A binder for this site on a bacteriophage protein has a mixed surface to deal with. Aromatic and aliphatic side chains on the target's strands, loops and helices lie among charges of both signs, so covering the greasy parts risks burying a charge without a partner.

The target sequence is: MTREEILALKPGKAFNVCVSEMIMGNRVVTDAIFGETEIYLSEHGETVFGRLQPYSEELTSARLVILKMADLGYTEASLWENEERPDVICRAALLTILDEQKGKKKRRSGAKLHIVK

The starting design, an 88-residue minibinder, is: GLLRIRVYKDEDGIIVQSMTADEKYSDEEQSKAFREAVKEGAKEYGYSSPEEFYEDVAESAPESKLRELENNVKELKKNGKSPRLRKV

The two are predicted to dock like this:
Amino acid sequence: MTREEILALKPGKAFNVCVSEMIMGNRVVTDAIFGETEIYLSEHGETVFGRLQPYSEELTSARLVILKMADLGYTEASLWENEERPDVICRAALLTILDEQKGKKKRRSGAKLHIVK
Amino acid sequence: GLLRIRVYKDEDGIIVQSMTADEKYSDEEQSKAFREAVKEGAKEYGYSSPEEFYEDVAESAPESKLRELENNVKELKKNGKSPRLRKV
């Protein structure tokens, strides 16, 4: 996903799916009966499902993004605690992940070949 | 059962549990497998319909995730020796 694509995202389903997959680590399935569903592993290793959350549209859902980014070790998450716009939070989080990926060598399975220690 | 889901292997591979050998599954096939899993769960746990089961599970999921993440972050702040905040 490119920086331009992230900047062009508008609050809504596509933005929420991107957040769910790229930040929260979920698999999103679109079903004709149940709609968009997040699928992930529970703390106990079982497959769990939940409704796709409106991360880019509602602050309570965007708070999950802030907490997830903090849990992943991104100190930038503290900068977003006073932000009240859900889409701004989500976009900042995506750009943070993108910027780390472009500056790091961890994206390959043989990551030690590119790691400078 | 669960479908085999094949993800691209460039950069970061994502592996999801597969229940059938060596076939790619379309979005429609994944949707049908998910729908069958919900139907089976509804029967197993005594719900009167798959929709009721789905709503119960799906509605509680975000609250459970919130509690999990809040606890994780709280533990990071409480324990200054945790390398997770340091090792970013």

All structures and outcomes here come from computational prediction, and real binding may differ. Each mutant makes one edit to the binder and is compared with the baseline, the best design up to that point.

## Mutant 1

The edit is glutamine 30 to phenylalanine, in the binder's first helix, where the glutamine only grazes target Val29. Versus the baseline, this mutant is predicted to bind about equally well. The ring reaches target Val29, Thr37, Ile39 and Phe49, but the binder also shifts, so the added contact may be offset by a changed fit. Gln30 stays.

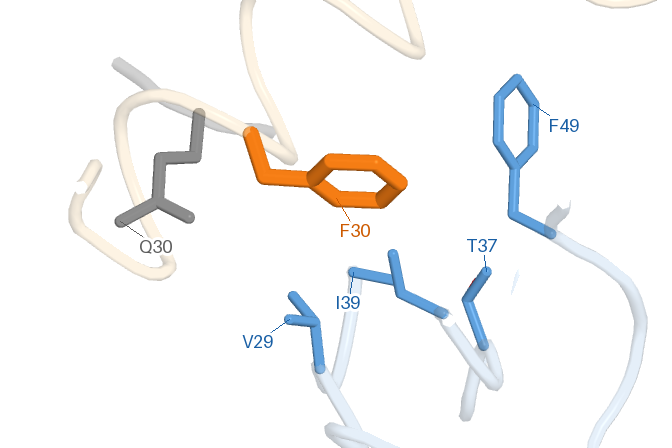
Glutamine 30 to phenylalanine near target Val29, Thr37, Ile39 and Phe49, with the old binder overlaid on the new pose (old side chain gray, new orange, target blue). Here and below, any dashes link polar atoms that lie close in one sampled model; the description keeps to bonds found in a majority of the models.

## Mutant 2

Valine 73 to histidine changes a residue in the second helix that rests against target Ala70. Next to the baseline, the mutant is expected to bind worse. Histidine touches target Leu67 instead, and its larger, polar ring probably suits this spot less well. Val73 is kept.

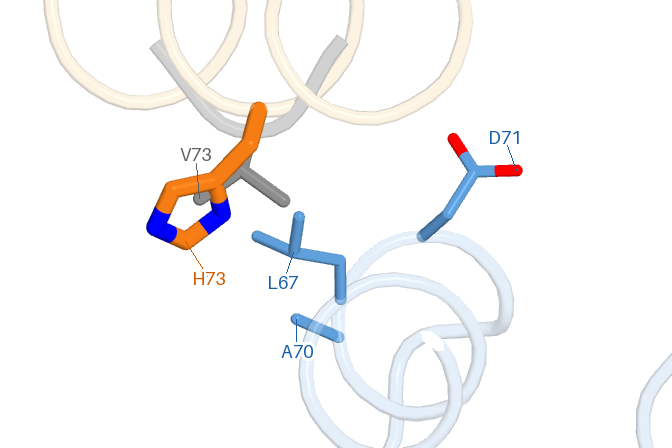
Valine 73 to histidine, with target Leu67, Ala70 and Asp71.

## Mutant 3

Valine 73 to leucine keeps the side chain facing target Ala70 aliphatic. In the model, this edit disfavors binding and is dropped. Leucine still touches Ala70 but gains no partner, which suggests that size or shape matters here beyond hydrophobicity.

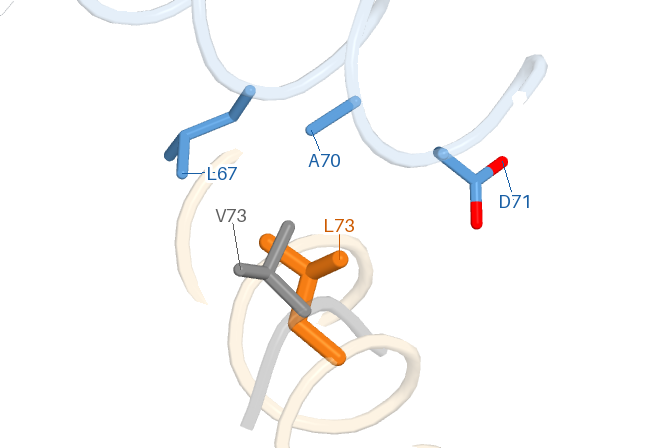
Valine 73 to leucine, with target Leu67, Ala70 and Asp71.

## Mutant 4

Tyrosine 54 to leucine replaces a second-helix ring that lies against target Phe34, Thr37 and Phe49 and hydrogen-bonds to Thr37. The edit compromises predicted affinity. Of those partners, leucine keeps only Phe34, apparently lacking the reach to span the patch. Tyr54 stays.

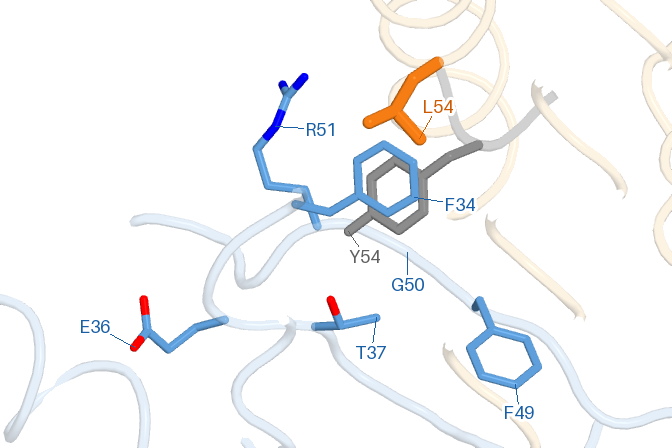
Tyrosine 54 to leucine, with target Phe34, Thr37 and Phe49.

## Mutant 5

Glutamate 68 to lysine reverses a second-helix charge that sits against target Glu43, another acid. Versus the baseline, this mutant is predicted to be a far weaker binder. The model cannot place it reliably on the target, so no contacts explain the result. Swapping an apparent repulsion for a possible salt bridge does not pay off, and Glu68 stays.

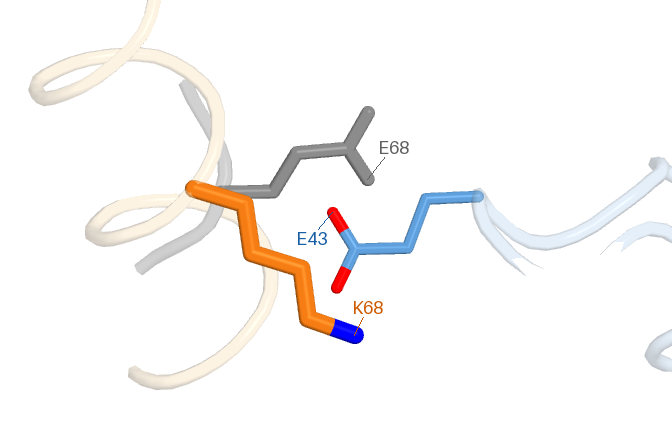
Glutamate 68 to lysine, with target Glu43.

## Mutant 6

Valine 7 to tyrosine enlarges a residue in the first strand that has no consistent contact with the target. The mutant is expected to bind much worse than the baseline and is discarded. Again the model finds no reliable arrangement. The bulky ring might disturb the binder's own fold, but that is a guess.

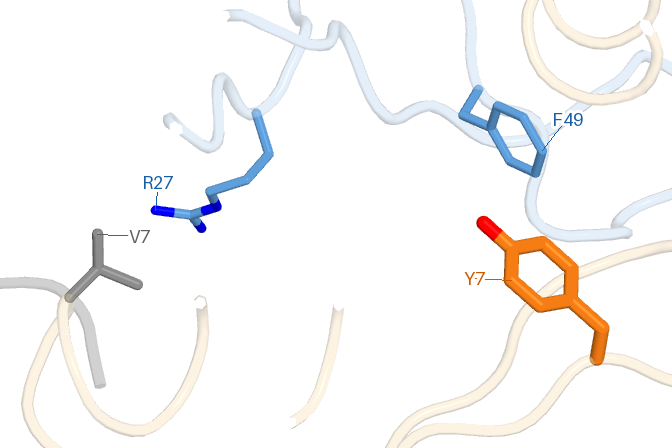
Valine 7 to tyrosine, overlaid on the earlier design's pose, with target Arg27 and Phe49.

## Mutant 7

Tyrosine 54 to valine puts a small, branched side chain where the ring meets target Phe34, Thr37 and Phe49. Applied to the baseline, it disfavors modelled binding. Valine touches only target Phe34, the binder shifts, and the binder's own Phe34 loses contact with that residue. As with leucine, the side chain is probably too small, and tyrosine is retained.

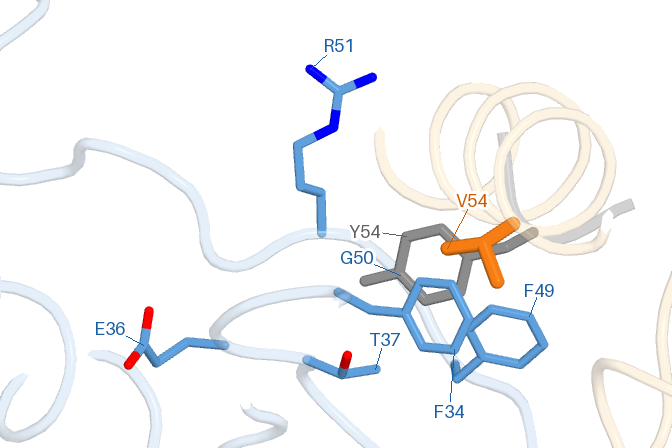
Tyrosine 54 to valine, with target Phe34, Thr37 and Phe49.

## Mutant 8

Lysine 65 to arginine keeps the charge of a second-helix residue lying against target Tyr40. The edit greatly boosts predicted affinity and becomes part of the baseline. Arginine keeps Tyr40, adds contact with target Met24, and hydrogen-bonds to the Met24 backbone and to target Asn26. Its guanidinium group can donate hydrogen bonds over a wider span than lysine's amine. That likely outweighs both the nearby positive charge of target Lys68 and a lost hydrogen bond between binder Ser31 and target Asp31.

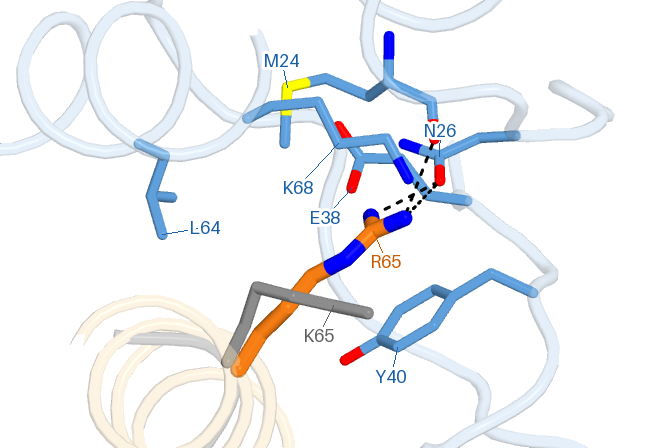
Lysine 65 to arginine, with target Met24, Asn26, Tyr40 and Lys68.

## Mutant 9

Arginine 35 to glutamine neutralizes a first-helix residue that forms a salt bridge with target Asp31 and leans on target Ile33 and Phe34. Versus the baseline, the mutant is predicted to be much weaker. Glutamine hydrogen-bonds to Asp31 and still touches Ile33, but the ion pair and the Phe34 contact are gone. Both charge and length probably matter, so Arg35 stays.

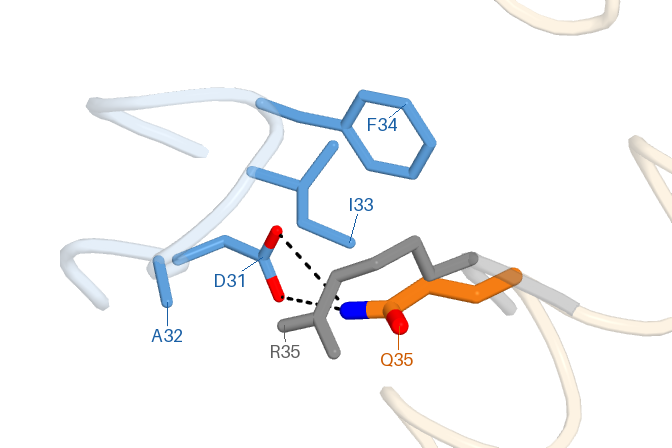
Arginine 35 to glutamine, with target Asp31, Ile33 and Phe34.

## Mutant 10

Valine 73 to isoleucine adds one carbon to the side chain touching target Ala70. Next to the baseline, this mutant is expected to bind worse, and it is set aside. Isoleucine reaches target Leu67 and Asp71 as well as Ala70, so lost contact is not the explanation. All three replacements are larger than valine, which hints at limited room.

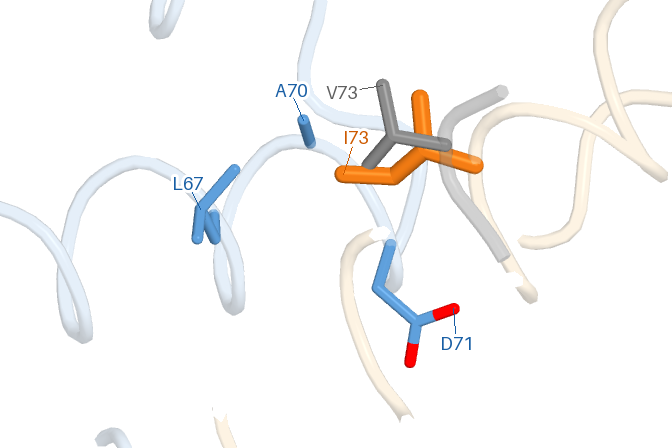
Valine 73 to isoleucine, with target Leu67, Ala70 and Asp71.

## Mutant 11

Methionine 19 to asparagine alters the second strand, where the methionine touches target Thr47 and makes a backbone hydrogen bond to target Glu46. The edit strongly disfavors computed binding. Asparagine holds no consistent contact, and binder Gln17 also lets go of target Val48 and Phe49. Since asparagine keeps the same backbone atoms, the long nonpolar side chain probably helps seat this whole strand. Met19 stays.

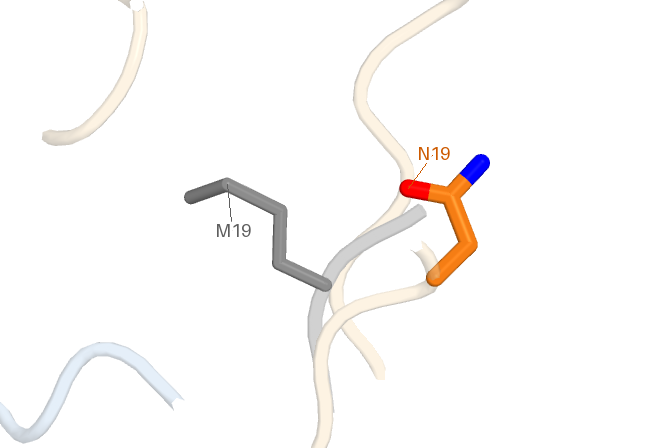
Methionine 19 to asparagine, with the old binder overlaid on the new pose and no target residue close enough to draw.

## Mutant 12

Glutamate 68 to leucine removes the acid beside target Glu43, which in this baseline also hydrogen-bonds to that residue's backbone. The edit compromises predicted affinity and is not kept. Leucine still touches Glu43 but cannot form the side-chain hydrogen bond. That loss may contribute, though the contacts do not settle it.

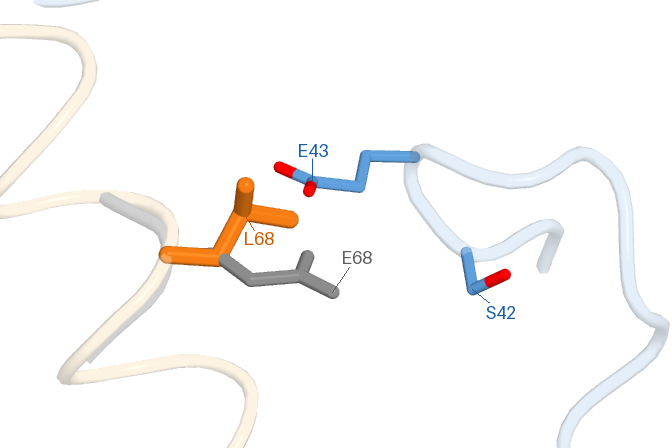
Glutamate 68 to leucine, with target Ser42 and Glu43.

## Mutant 13

Alanine 58 to asparagine enlarges a small second-helix residue that sits against target Arg51. Versus the baseline, the mutant is predicted to be a far weaker binder. Asparagine keeps the contact and even hydrogen-bonds to the Arg51 backbone. The likely costs are crowding and burial of a polar group where a methyl fits. Ala58 stays.

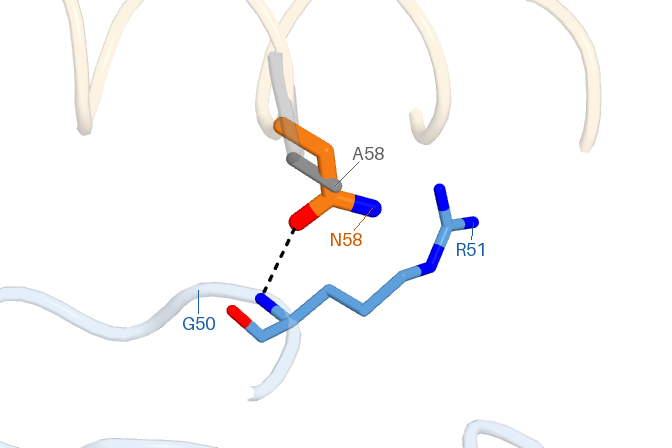
Alanine 58 to asparagine, with target Gly50 and Arg51.

## Mutant 14

Alanine 58 to glutamate puts an acid in place of the methyl touching target Arg51. This mutant is expected to bind much worse than the baseline and is rejected. Glutamate touches Arg51 without forming a salt bridge. Together with the asparagine result, this suggests a tight spot where an opposite charge cannot make up for extra bulk.

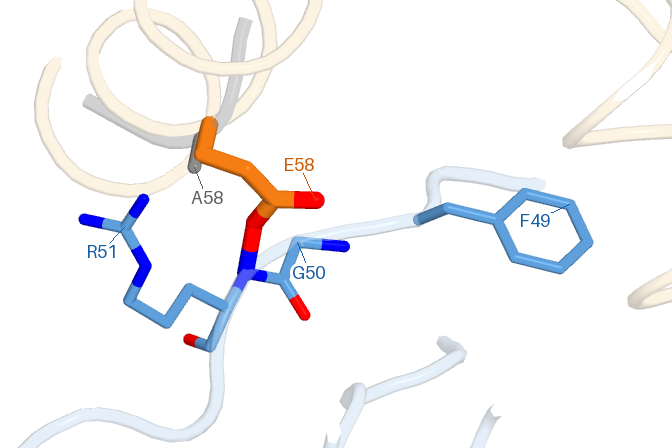
Alanine 58 to glutamate, with target Phe49, Gly50 and Arg51.

## Mutant 15

Glutamate 68 to phenylalanine sets a ring where the acid meets target Glu43 and its backbone. Applied to the baseline, the edit is roughly binding-neutral in the model, so Glu68 remains. The ring lies against Glu43, and binder Arg84 gains contact with target Gly73. The glutamate's hydrogen bond is evidently dispensable. A broad ring may compensate better than leucine, but the contacts do not clearly explain the difference.

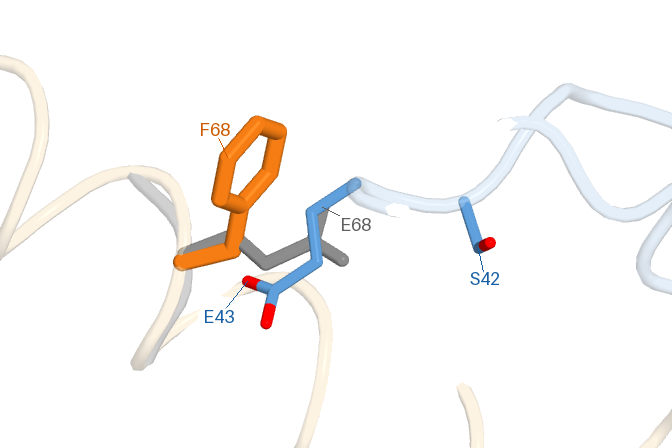
Glutamate 68 to phenylalanine, with target Ser42 and Glu43.

## Mutant 16

Leucine 69 to phenylalanine enlarges a second-helix residue nestled against target Leu67, Lys68 and Asp71. The edit severely compromises predicted affinity. The ring trades Asp71 for target Met24, while elsewhere binder Met19 loses its backbone hydrogen bond to target Glu46. A rigid, oversized side chain may be levering the binder out of position. Leu69 stays.

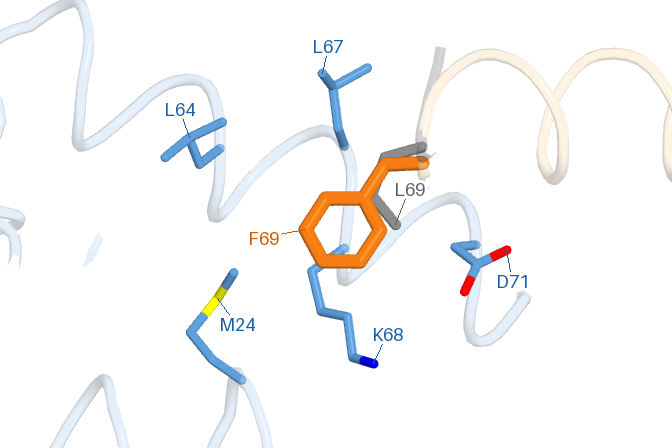
Leucine 69 to phenylalanine, with target Met24, Leu67, Lys68 and Asp71.

## Mutant 17

Serine 31 to leucine changes a first-helix residue that now only brushes target Val29, Asp31, Ile39 and Phe49. Versus the baseline, this mutant is predicted to be the stronger binder, and it takes over as baseline. Leucine sits firmly against target Val29, Asp31, Thr37 and Phe49, and binder Met19 and Gln30 also gain contact with Phe49. It probably fills a largely nonpolar gap that serine leaves open.

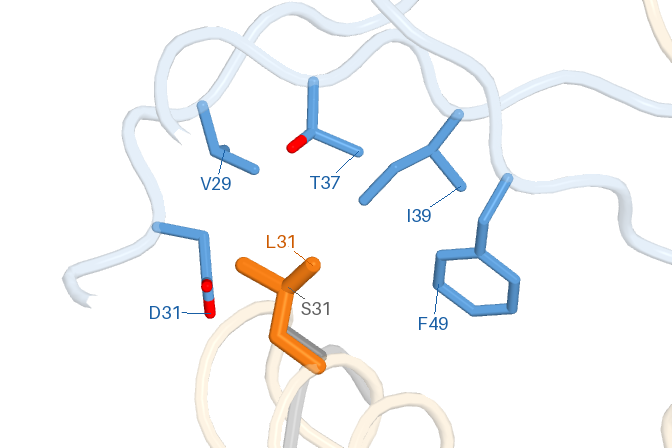
Serine 31 to leucine, with target Val29, Asp31, Thr37 and Phe49.

## Mutant 18

Leucine 31 to lysine brings a positive charge to the position touching target Val29, Asp31, Thr37 and Phe49. Next to the baseline, the mutant is expected to bind far worse. Lysine keeps Val29 and Asp31 and hydrogen-bonds to the backbone of target Thr30, but it loses Thr37 and Phe49 and forms no salt bridge. Nonpolar filling seems to be what counts, and Leu31 is kept.

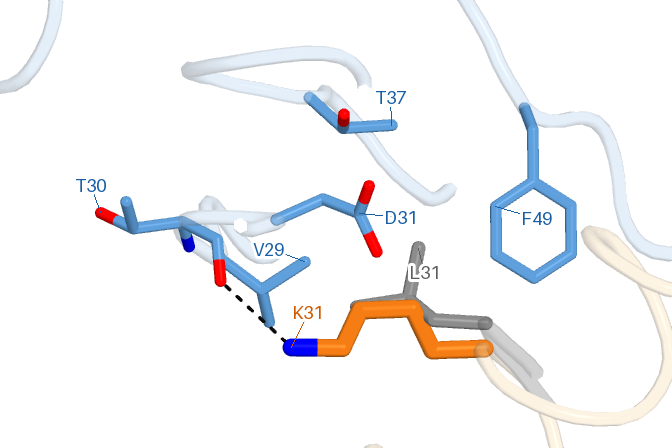
Leucine 31 to lysine, with target Val29, Thr30, Asp31, Thr37 and Phe49.

## Mutant 19

Aspartate 27 to tyrosine replaces a first-helix acid that forms a salt bridge with target Arg27 and touches target Val29 and Ile39. The edit strongly disfavors predicted binding. Tyrosine touches Arg27 and Ile39, but the ion pair disappears. Binder Ile5 and Gln30 also leave target Phe49, and binder Met19 loses its backbone hydrogen bond. Lost charge and added bulk probably both contribute, and Asp27 stays.

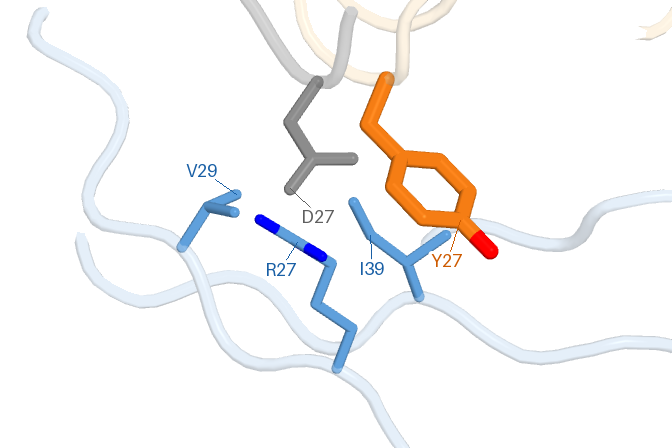
Aspartate 27 to tyrosine, with target Arg27, Val29 and Ile39.

## The final design and what the target wants

The best design carries two edits, lysine 65 to arginine and serine 31 to leucine. It is predicted to bind far better than the starting design, with a confidently modelled interface.

Its sequence is: GLLRIRVYKDEDGIIVQSMTADEKYSDEEQLKAFREAVKEGAKEYGYSSPEEFYEDVAESAPESRLRELENNVKELKKNGKSPRLRKV

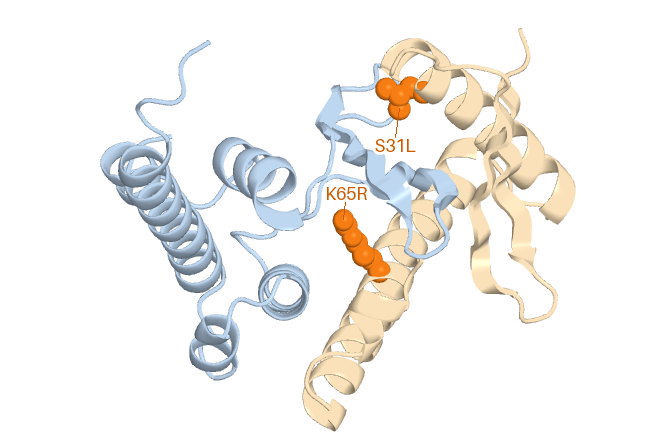
The final complex, with the target pale blue, the binder pale orange and the side chains that differ from the start as orange spheres.

The predictions favor nonpolar cover for the target surface around Val29, Phe34 and Phe49. On the binder, that means leucine at 31, methionine at 19 to support the strand contacts, and tyrosine rather than a smaller aliphatic residue at 54. Binder Ile5, Gln17, Phe34 and Val38 also contact this region, though they are untested.

Among polar contacts, the model prefers binder Arg65 reaching target Met24 and Asn26, binder Arg35 paired with target Asp31, and binder Asp27 paired with target Arg27. Along the second helix, it favors alanine at 58, leucine at 69 and valine at 73, where every larger replacement tried lowers predicted binding. Phenylalanine is tolerated at 30 and 68 without a clear gain.

The things to avoid, on these predictions, are extra bulk at those snug positions or at binder Val7, removal of the salt bridges at 27 and 35, and charges chosen only because an opposite charge is nearby. Lysine at 31 or 68 and glutamate at 58 all look sensible on paper, and all are expected to weaken binding sharply.